Scientist: The target is the LtfC/p132/Gp6 beta-sandwich domain-containing protein from Veillonella: MKEYDFNLHIGQDYGLTYVIEGGGPYDGCTAIMKIRRKPDTVAILTVDGVIEGNRITFRINGNDTVNKVDAKDVHQYDAFIYNDEHSIKLGFGEVNIIQDIARH

The starting binder is a nanobody: QVQLVESGGGLVQAGGSLRLSCAASGSISRNNVMGWYRQAPGKQRELVATIFDGDVTKYADSVKGRFTISRDNAKNTVYLQMNSLKPEDTAVYYCRHLPLGDTLSIAYWGQGTQVTVSS

The predicted pose of the binder on its target:
């Protein structure tokens, strides 16, 4: 489990890859990232992770962020991998929302 | 400490429908996966469906298109709508709750509800 804050530029794709040491393969597991505008609110983005051996990649589609995120709020995320018996929290942190001057 | 109470099982003719419910109570974490598993006589327990939040779902191939899982997060209740039931769906159906959090997760299981599908 890793705390990692990242910048999310509205409308731009972003990717995170987690490598789990000492375990795997995780085939058959579900990998999910949830992004929320505020703690204890419903998620505004749900991102499926792609599992390849001990690597889990989340790709946030920039188009999905338009009109859903707000630079005035501190956004938060967490990410999990789980199956029928076990779960691992992959990471968590703050998401800094950046509205670029040259909007699309 | 999570308690699970299943309901909605019973006897139904092939082609019929049933809706199972499972209410969770106790210390419910915000992030959790709920699901349904089933065990037929002489067989191992198998996954039927799971749901995380309200939108991340997974189904066994044998029930896709016939069963629908949903949940009411305010009531901590998960539902399984079972349509087009077949005799091979006969089993004890178990509710499962898996907390997703920072600490060691322990899955919780209900006591099961019998579903019997007659031909």
């Amino acid at each position: 489990m890793k705390e990692y804050d990242f910048n999310l530029h509205i409308g731009q794709d972003y990717g995170l890859t987690y490598v789990i040491e000492g375990g795997g393969p995780y085939d058959g597991c579900t990998a999910i990232m949830k992004i929320r505008r505020k703690p204890d609110t419903v998620a505004i983005l749900t991102v499926d992770g792609v599992i390849e051996g001990n690597r889990i990649t989340f790709r946030i589609n920039g188009n999905d962020t338009v009109n859903k995120v707000d630079a005035k709020d501190v956004h938060q995320y967490d990410a999990f991998i789980y199956n029928d018996e076990h779960s691992i929290k992959l990471g968590f942190g703050e998401v800094n929302i950046i509205q670029d001057i040259a909007r699309h | 400490q999570v308690q699970l109470v299943e309901s909605g099982g019973g006897l139904v003719q092939a082609g019929g429908s049933l809706r199972l419910s499972c209410a969770a109570s106790g210390s419910i974490s915000r992030n959790n996966v709920m699901g349904w598993y089933r065990q037929a006589p002489g067989k191992q327990r198998e996954l039927v469906a799971t749901i995380f939040d309200g939108d991340v779902t997974k189904y066994a191939d044998s029930v896709k298109g016939r069963f629908t899982i949903s949940r009411d997060n305010a009531k901590n209740t998960v539902y399984l709508q079972m349509n087009s039931l077949k005799p091979e769906d006969t089993a004890v159906y178990y509710c499962r709750h898996l907390p997703l959090g920072d600490t060691l997760s322990i899955a919780y299981w209900g006591q099961g509800t019998q579903v019997t599908v007659s031909s």

With each chain numbered sequentially, how does it sit?

Colleague: None of these binders has been made or assayed, so structures and outcomes alike are predictions. CDR1 lies against target Arg36, and CDR2 surrounds target Lys34. In CDR3, Leu98 and Leu100 cover target Phe80 and Tyr82.

Scientist: What does Gly54Asp do? That CDR2 glycine has no lasting contact.

Colleague: Predicted affinity rises sharply, making this the current lead. Asp54 forms a salt bridge with target Lys34 and a hydrogen bond with target Thr46, taking both over from binder Asp55, and touches target Ala43. Binder Lys58 also pairs with target Asp48. Position 54 probably places a carboxylate better.

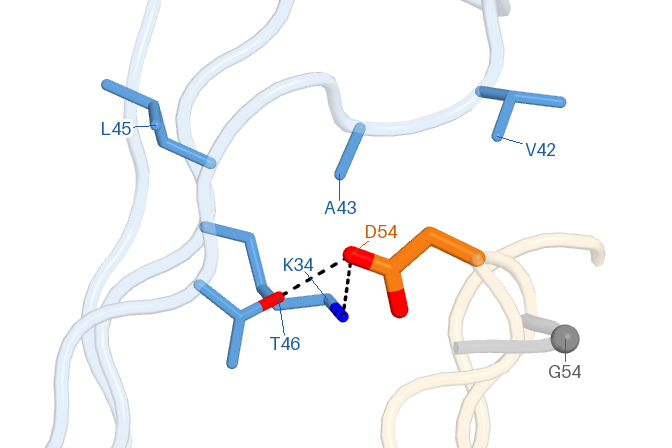
Gly54Asp near target Lys34 and Thr46, with the old binder laid onto the new pose (old side chain gray, new orange, target blue). These views use one predicted model apiece and draw its polar contacts as dashes; the text counts only contacts that most of the models share.

Scientist: And Arg30Phe/Asn31Ile/Ile106Lys? In CDR1, Arg30 touches target Asp40 and Thr41, and Asn31 hydrogen-bonds to target Arg36. In CDR3, Ile106 rests on target His86.

Colleague: This is expected to hurt. Phe30 and Ile31 keep those neighbors without hydrogen-bonding to them, and Lys106 only grazes the surface. Lost polar contacts may be responsible, though the three effects are mixed.

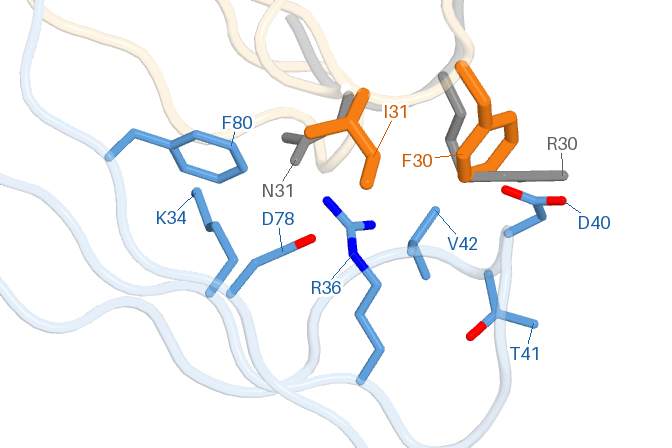
Arg30Phe/Asn31Ile near target Arg36, Asp40 and Phe80.

Scientist: What about Leu98Glu/Gly101Asn/Ile106Leu? Leu98 lies on target Tyr82, His86 and Ser87, Gly101 skims target Phe80 and Lys89, and Ile106 meets target His86.

Colleague: Predicted affinity falls steeply, and no reliable pose emerges. Burying a charge at 98 is a plausible cause.

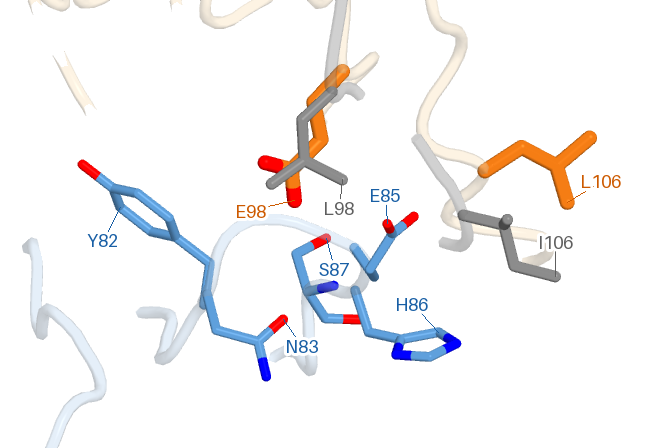
Leu98Glu/Ile106Leu laid onto the earlier pose, near target Tyr82 and His86.

Scientist: How does Leu100Ile/Gly101Tyr/Thr103Val fare? Leu100 covers target Phe80, Gly101 hardly engages, and Thr103 pairs backbones with target Lys89.

Colleague: It is computed to be unfavorable. Ile100 still reaches target Phe80, but the backbone bond moves to Tyr101, and Asn31 loses its bond to target Arg36. The loop may be seated less well.

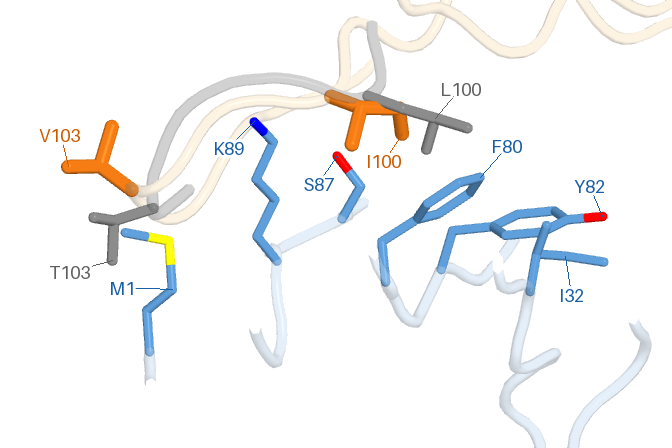
Leu100Ile/Thr103Val near target Phe80 and Lys89.

Scientist: And Phe52Tyr/Val56Ile/Gly101Arg? In CDR2, Phe52 sits on target Ile32 and Lys34, while Val56 brushes target Thr46. Gly101 makes little contact.

Colleague: This is expected to help, and becomes the current lead. Tyr52 keeps the ring's contacts and adds packing and a hydrogen bond with target Tyr82. The Arg101 backbone bonds to target Lys89, while Ile56 stays peripheral. Either new bond could contribute.

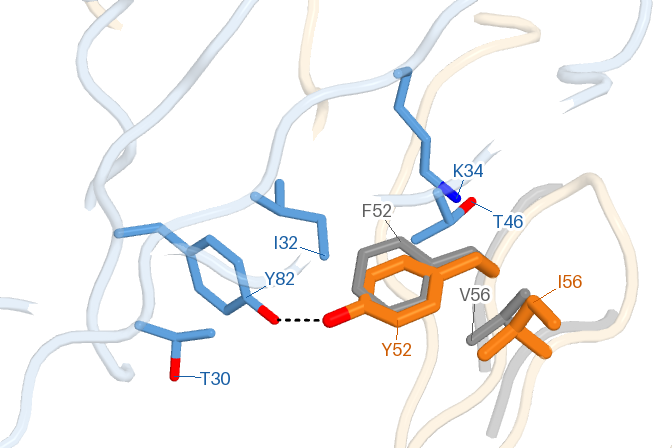
Phe52Tyr/Val56Ile near target Ile32, Thr46 and Tyr82.

Scientist: What of Asn31Ile alone, replacing the amide that bonds to target Arg36?

Colleague: Predicted affinity falls a long way. The pose shifts, Ile31 finds no stable partner, and Arg30 lets go of target Asp40 and Thr41. The amide seems to hold CDR1 in place as a hydrocarbon cannot.

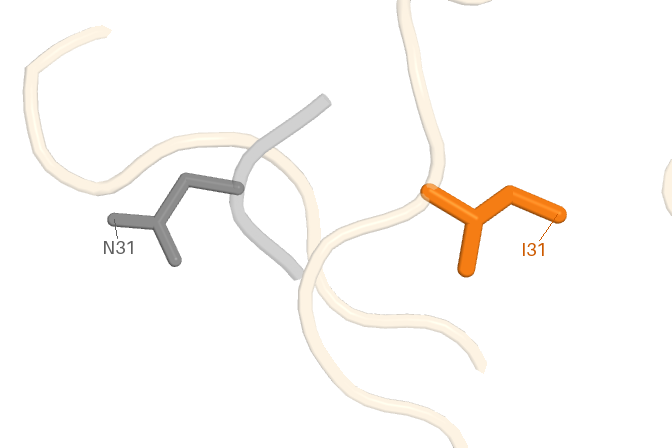
Asn31Ile, with the old binder laid onto the new pose and no target residue near enough to draw.

Scientist: And Leu104Ala, where the CDR3 leucine leans on target His86?

Colleague: Predicted affinity is essentially unchanged, so the current lead stays. Ala104 just skims target Ser87 and Ile88, suggesting the leucine's packing adds little.

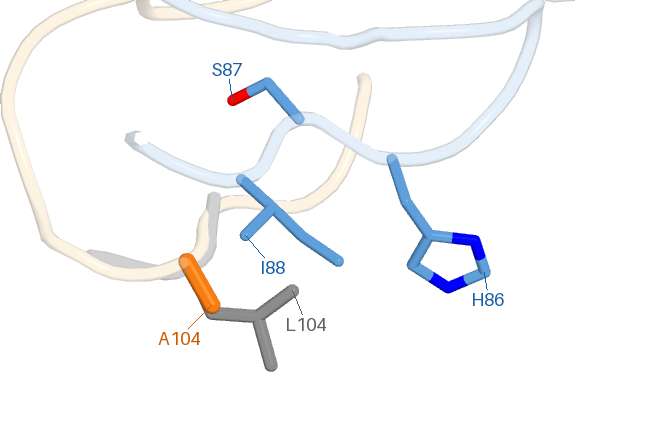
Leu104Ala near target His86, Ser87 and Ile88.

Scientist: What about Asp54Gly/Leu104Pro/Ser105Gly? Asp54 holds target Lys34 and Thr46, Leu104 touches target His86, and Ser105 pairs backbones with target Ser87.

Colleague: The mutant is computed to be about neutral and isn't kept. Gly54 loses its contacts and Pro104 makes few, but Gly105 retains the backbone pairing. Binder Asp55 regains target Lys34, and Arg30 forms a salt bridge with target Asp40, which may compensate.

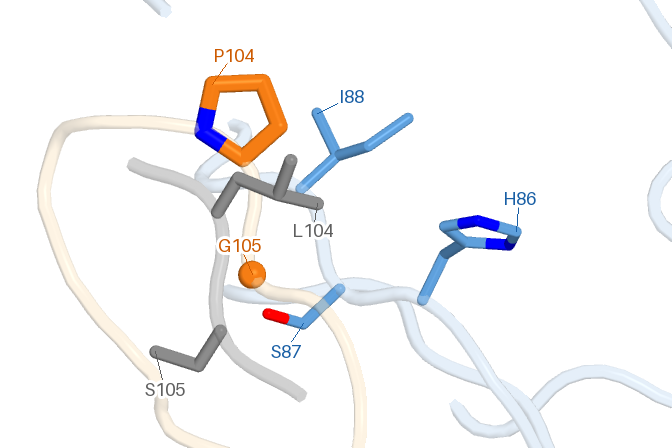
Leu104Pro/Ser105Gly near target His86 and Ser87.

Scientist: And Ile106Lys by itself, at the isoleucine against target His86?

Colleague: Predicted affinity holds level, and the current lead stands. Lys106 scarcely reaches target Glu85 and His86, so that packing looks dispensable.

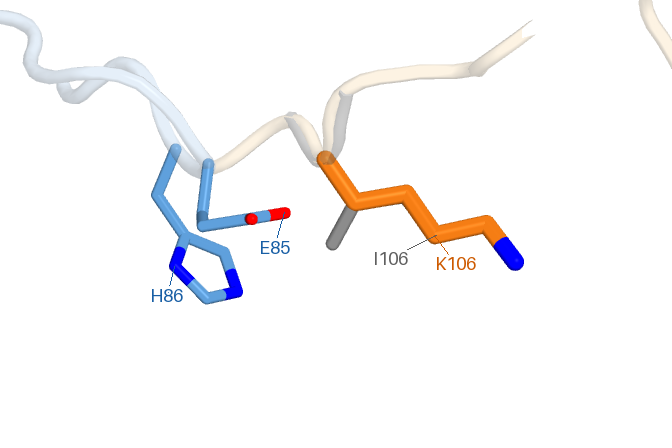
Ile106Lys near target Glu85 and His86.

Scientist: How about Asn31Ile/Tyr52Phe/Ile106Arg? Asn31 bonds to target Arg36, Tyr52 bonds to target Tyr82, and Ile106 contacts target His86.

Colleague: It is computed to be unfavorable. Both hydrogen bonds vanish, although Ile31 still touches target Arg36, and Arg106 hardly engages. Those missing bonds are the likeliest cost.

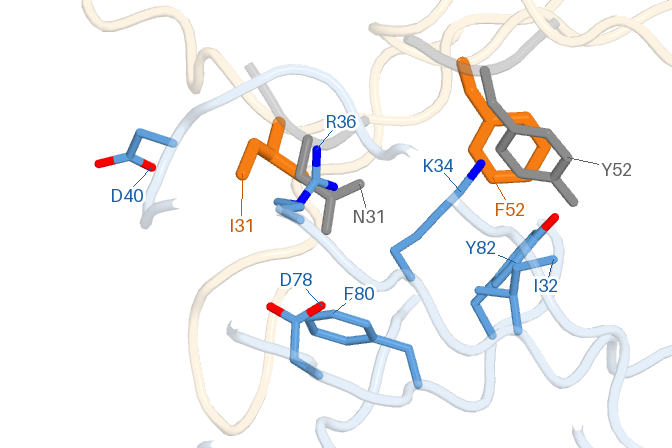
Asn31Ile/Tyr52Phe near target Arg36, Ile32 and Tyr82.

Scientist: What does Arg30Phe do alone? The arginine lies along target Asp40 and Thr41, bonding to the former's backbone.

Colleague: It is expected to make little difference, and isn't adopted. Phe30 covers the same residues without the bond, so packing may suffice here.

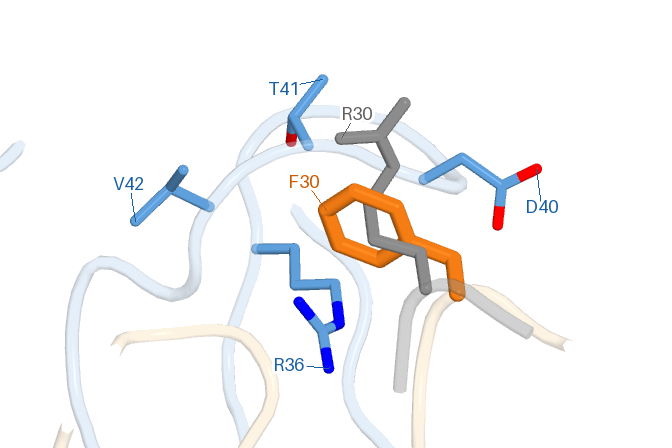
Arg30Phe near target Asp40 and Thr41.

Scientist: And Tyr52Ile, replacing the ring against target Ile32, Lys34 and Tyr82?

Colleague: Predicted affinity falls. Ile52 reaches only target Ile32, and binder Arg30 loses its contacts. A short, branched side chain apparently cannot span this patch.

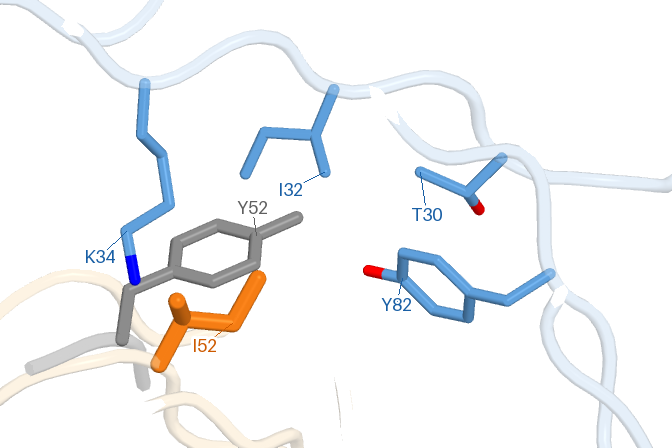
Tyr52Ile near target Ile32, Lys34 and Tyr82.

Scientist: What about Asp54Phe, at the carboxylate joining target Lys34 and Thr46?

Colleague: That is expected to hurt badly, with no dependable pose. Since glycine was tolerated here alongside other mutations, the ring's bulk may matter beyond the lost charge.

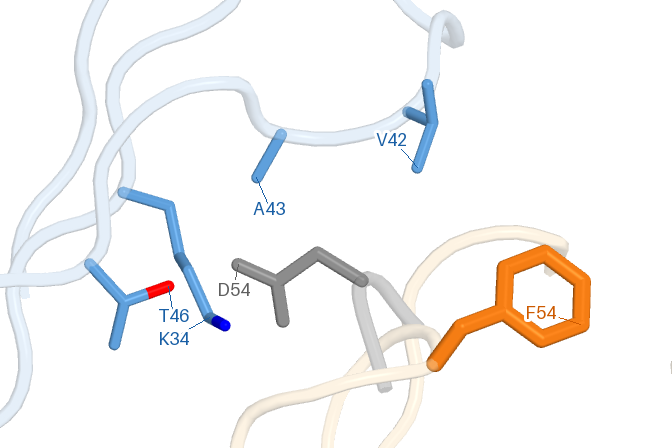
Asp54Phe laid onto the earlier pose, near target Lys34 and Thr46.

Scientist: And Arg30Phe/Leu104Tyr/Ile106Lys? Arg30 meets target Asp40 and Thr41, and the other two touch target His86.

Colleague: It is computed to be favorable and becomes the current lead. Tyr104 both packs against and hydrogen-bonds to target His86, Phe30 extends to target Val42, and Asn31 gains a bond to target Asp40. Lys106 stays marginal. The other two mutations were each neutral alone, which points to Tyr104, though they may act together.

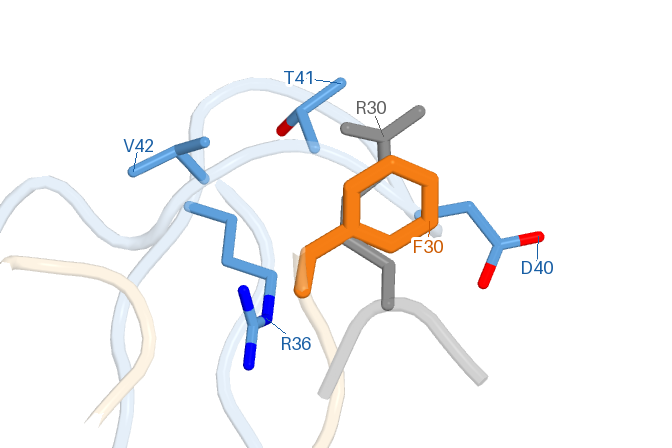
Arg30Phe near target Asp40, Thr41 and Val42.

Scientist: How does Thr50Asn/Leu98Phe/Tyr104Phe fare? Thr50 in CDR2 grazes target Tyr82, Leu98 nestles against target Tyr82, His86 and Ser87, and Tyr104 bonds to that histidine.

Colleague: Predicted affinity falls sharply. Asn50 remains marginal, Phe98 adds contact with target Glu85, and Phe104 moves to target Ile88. Framework Tyr37 loses its bond to target Asp84. Crowding at 98 and the missing hydroxyl at 104 are both plausible causes.

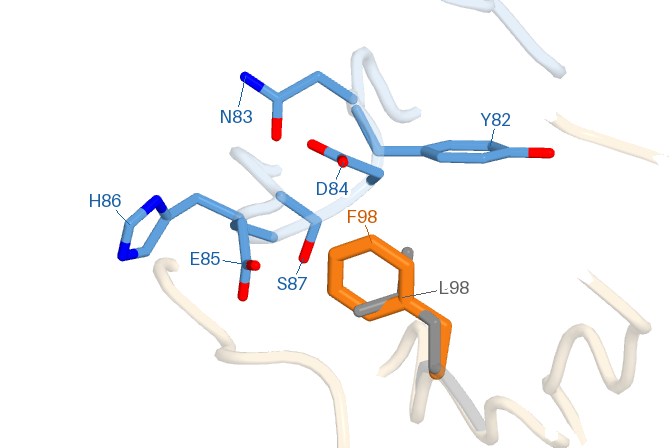
Leu98Phe near target Tyr82, Glu85 and His86.

Scientist: What of Phe30Lys/Leu100Glu/Asp102Lys? Phe30 covers target Asp40 through Val42, Leu100 covers target Phe80 and Tyr82, and Asp102 brushes target Phe80 and Lys89.

Colleague: It is computed to be strongly unfavorable. Without a trustworthy pose, contacts can't explain it, though glutamate would probably suit that aromatic patch poorly.

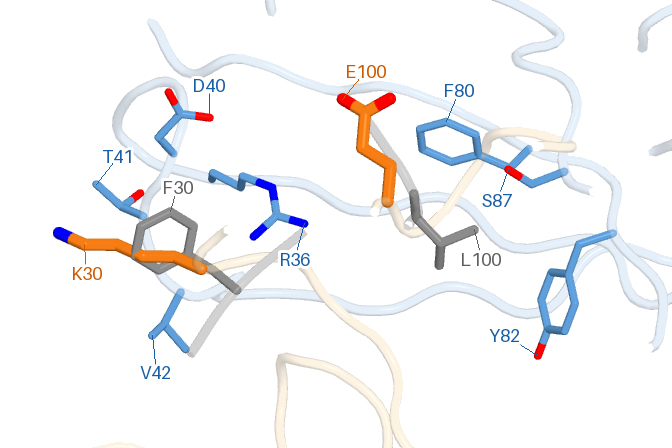
Phe30Lys/Leu100Glu laid onto the earlier pose, near target Asp40, Phe80 and Tyr82.

Scientist: And Pro99Thr/Asp102Tyr/Ala107His? The backbones of Pro99 and Ala107 bond to target Ser87 and Glu85 respectively, while Asp102 makes only glancing contact.

Colleague: This is expected to hurt greatly, and the pose is uncertain. Replacing proline or enlarging alanine might disturb the CDR3 backbone, but neither change is isolated.

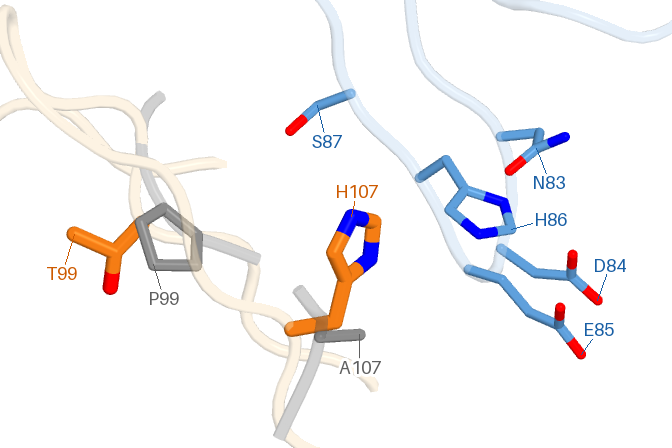
Pro99Thr/Ala107His near target Glu85 and Ser87.

Scientist: Which design comes out best overall?

Colleague: The one carrying Arg30Phe/Phe52Tyr/Gly54Asp/Val56Ile/Gly101Arg/Leu104Tyr/Ile106Lys, with a confidently modelled interface and predicted affinity far above the start: QVQLVESGGGLVQAGGSLRLSCAASGSISFNNVMGWYRQAPGKQRELVATIYDDDITKYADSVKGRFTISRDNAKNTVYLQMNSLKPEDTAVYYCRHLPLRDTYSKAYWGQGTQVTVSS

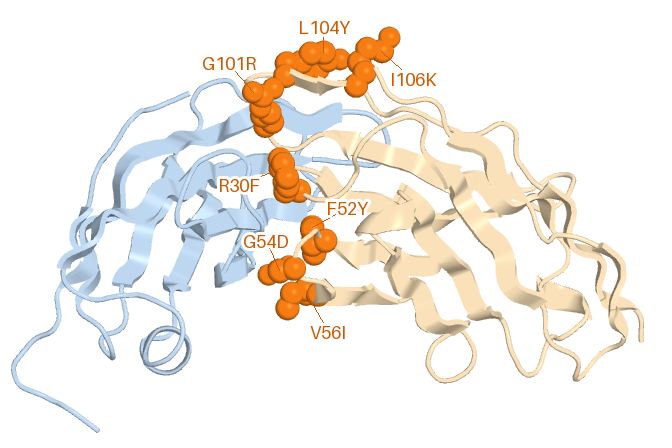
The final complex, with the target pale blue, the binder pale orange and the changed side chains as orange spheres.

Scientist: So what does this target want from a binder?

Colleague: The predictions favor acidic CDR2 residues around target Lys34, especially Asp54, and a tyrosine at 52 spanning target Ile32 and Tyr82. They favor the Asn31 amide beside target Arg36, leucines at 98 and 100 over the target's aromatic patch, and probably tyrosine at 104 against target His86. They also favor a CDR3 whose backbone pairs with target Glu85, Ser87 and Lys89.

Binder position 30 accepts arginine or phenylalanine, and 106 isoleucine or lysine. Isoleucine at 31 or 52 and phenylalanine at 54 are expected to hurt. Charge at 98 or 100 and extra bulk at 98 also look worth avoiding, though that evidence comes only from combined mutations.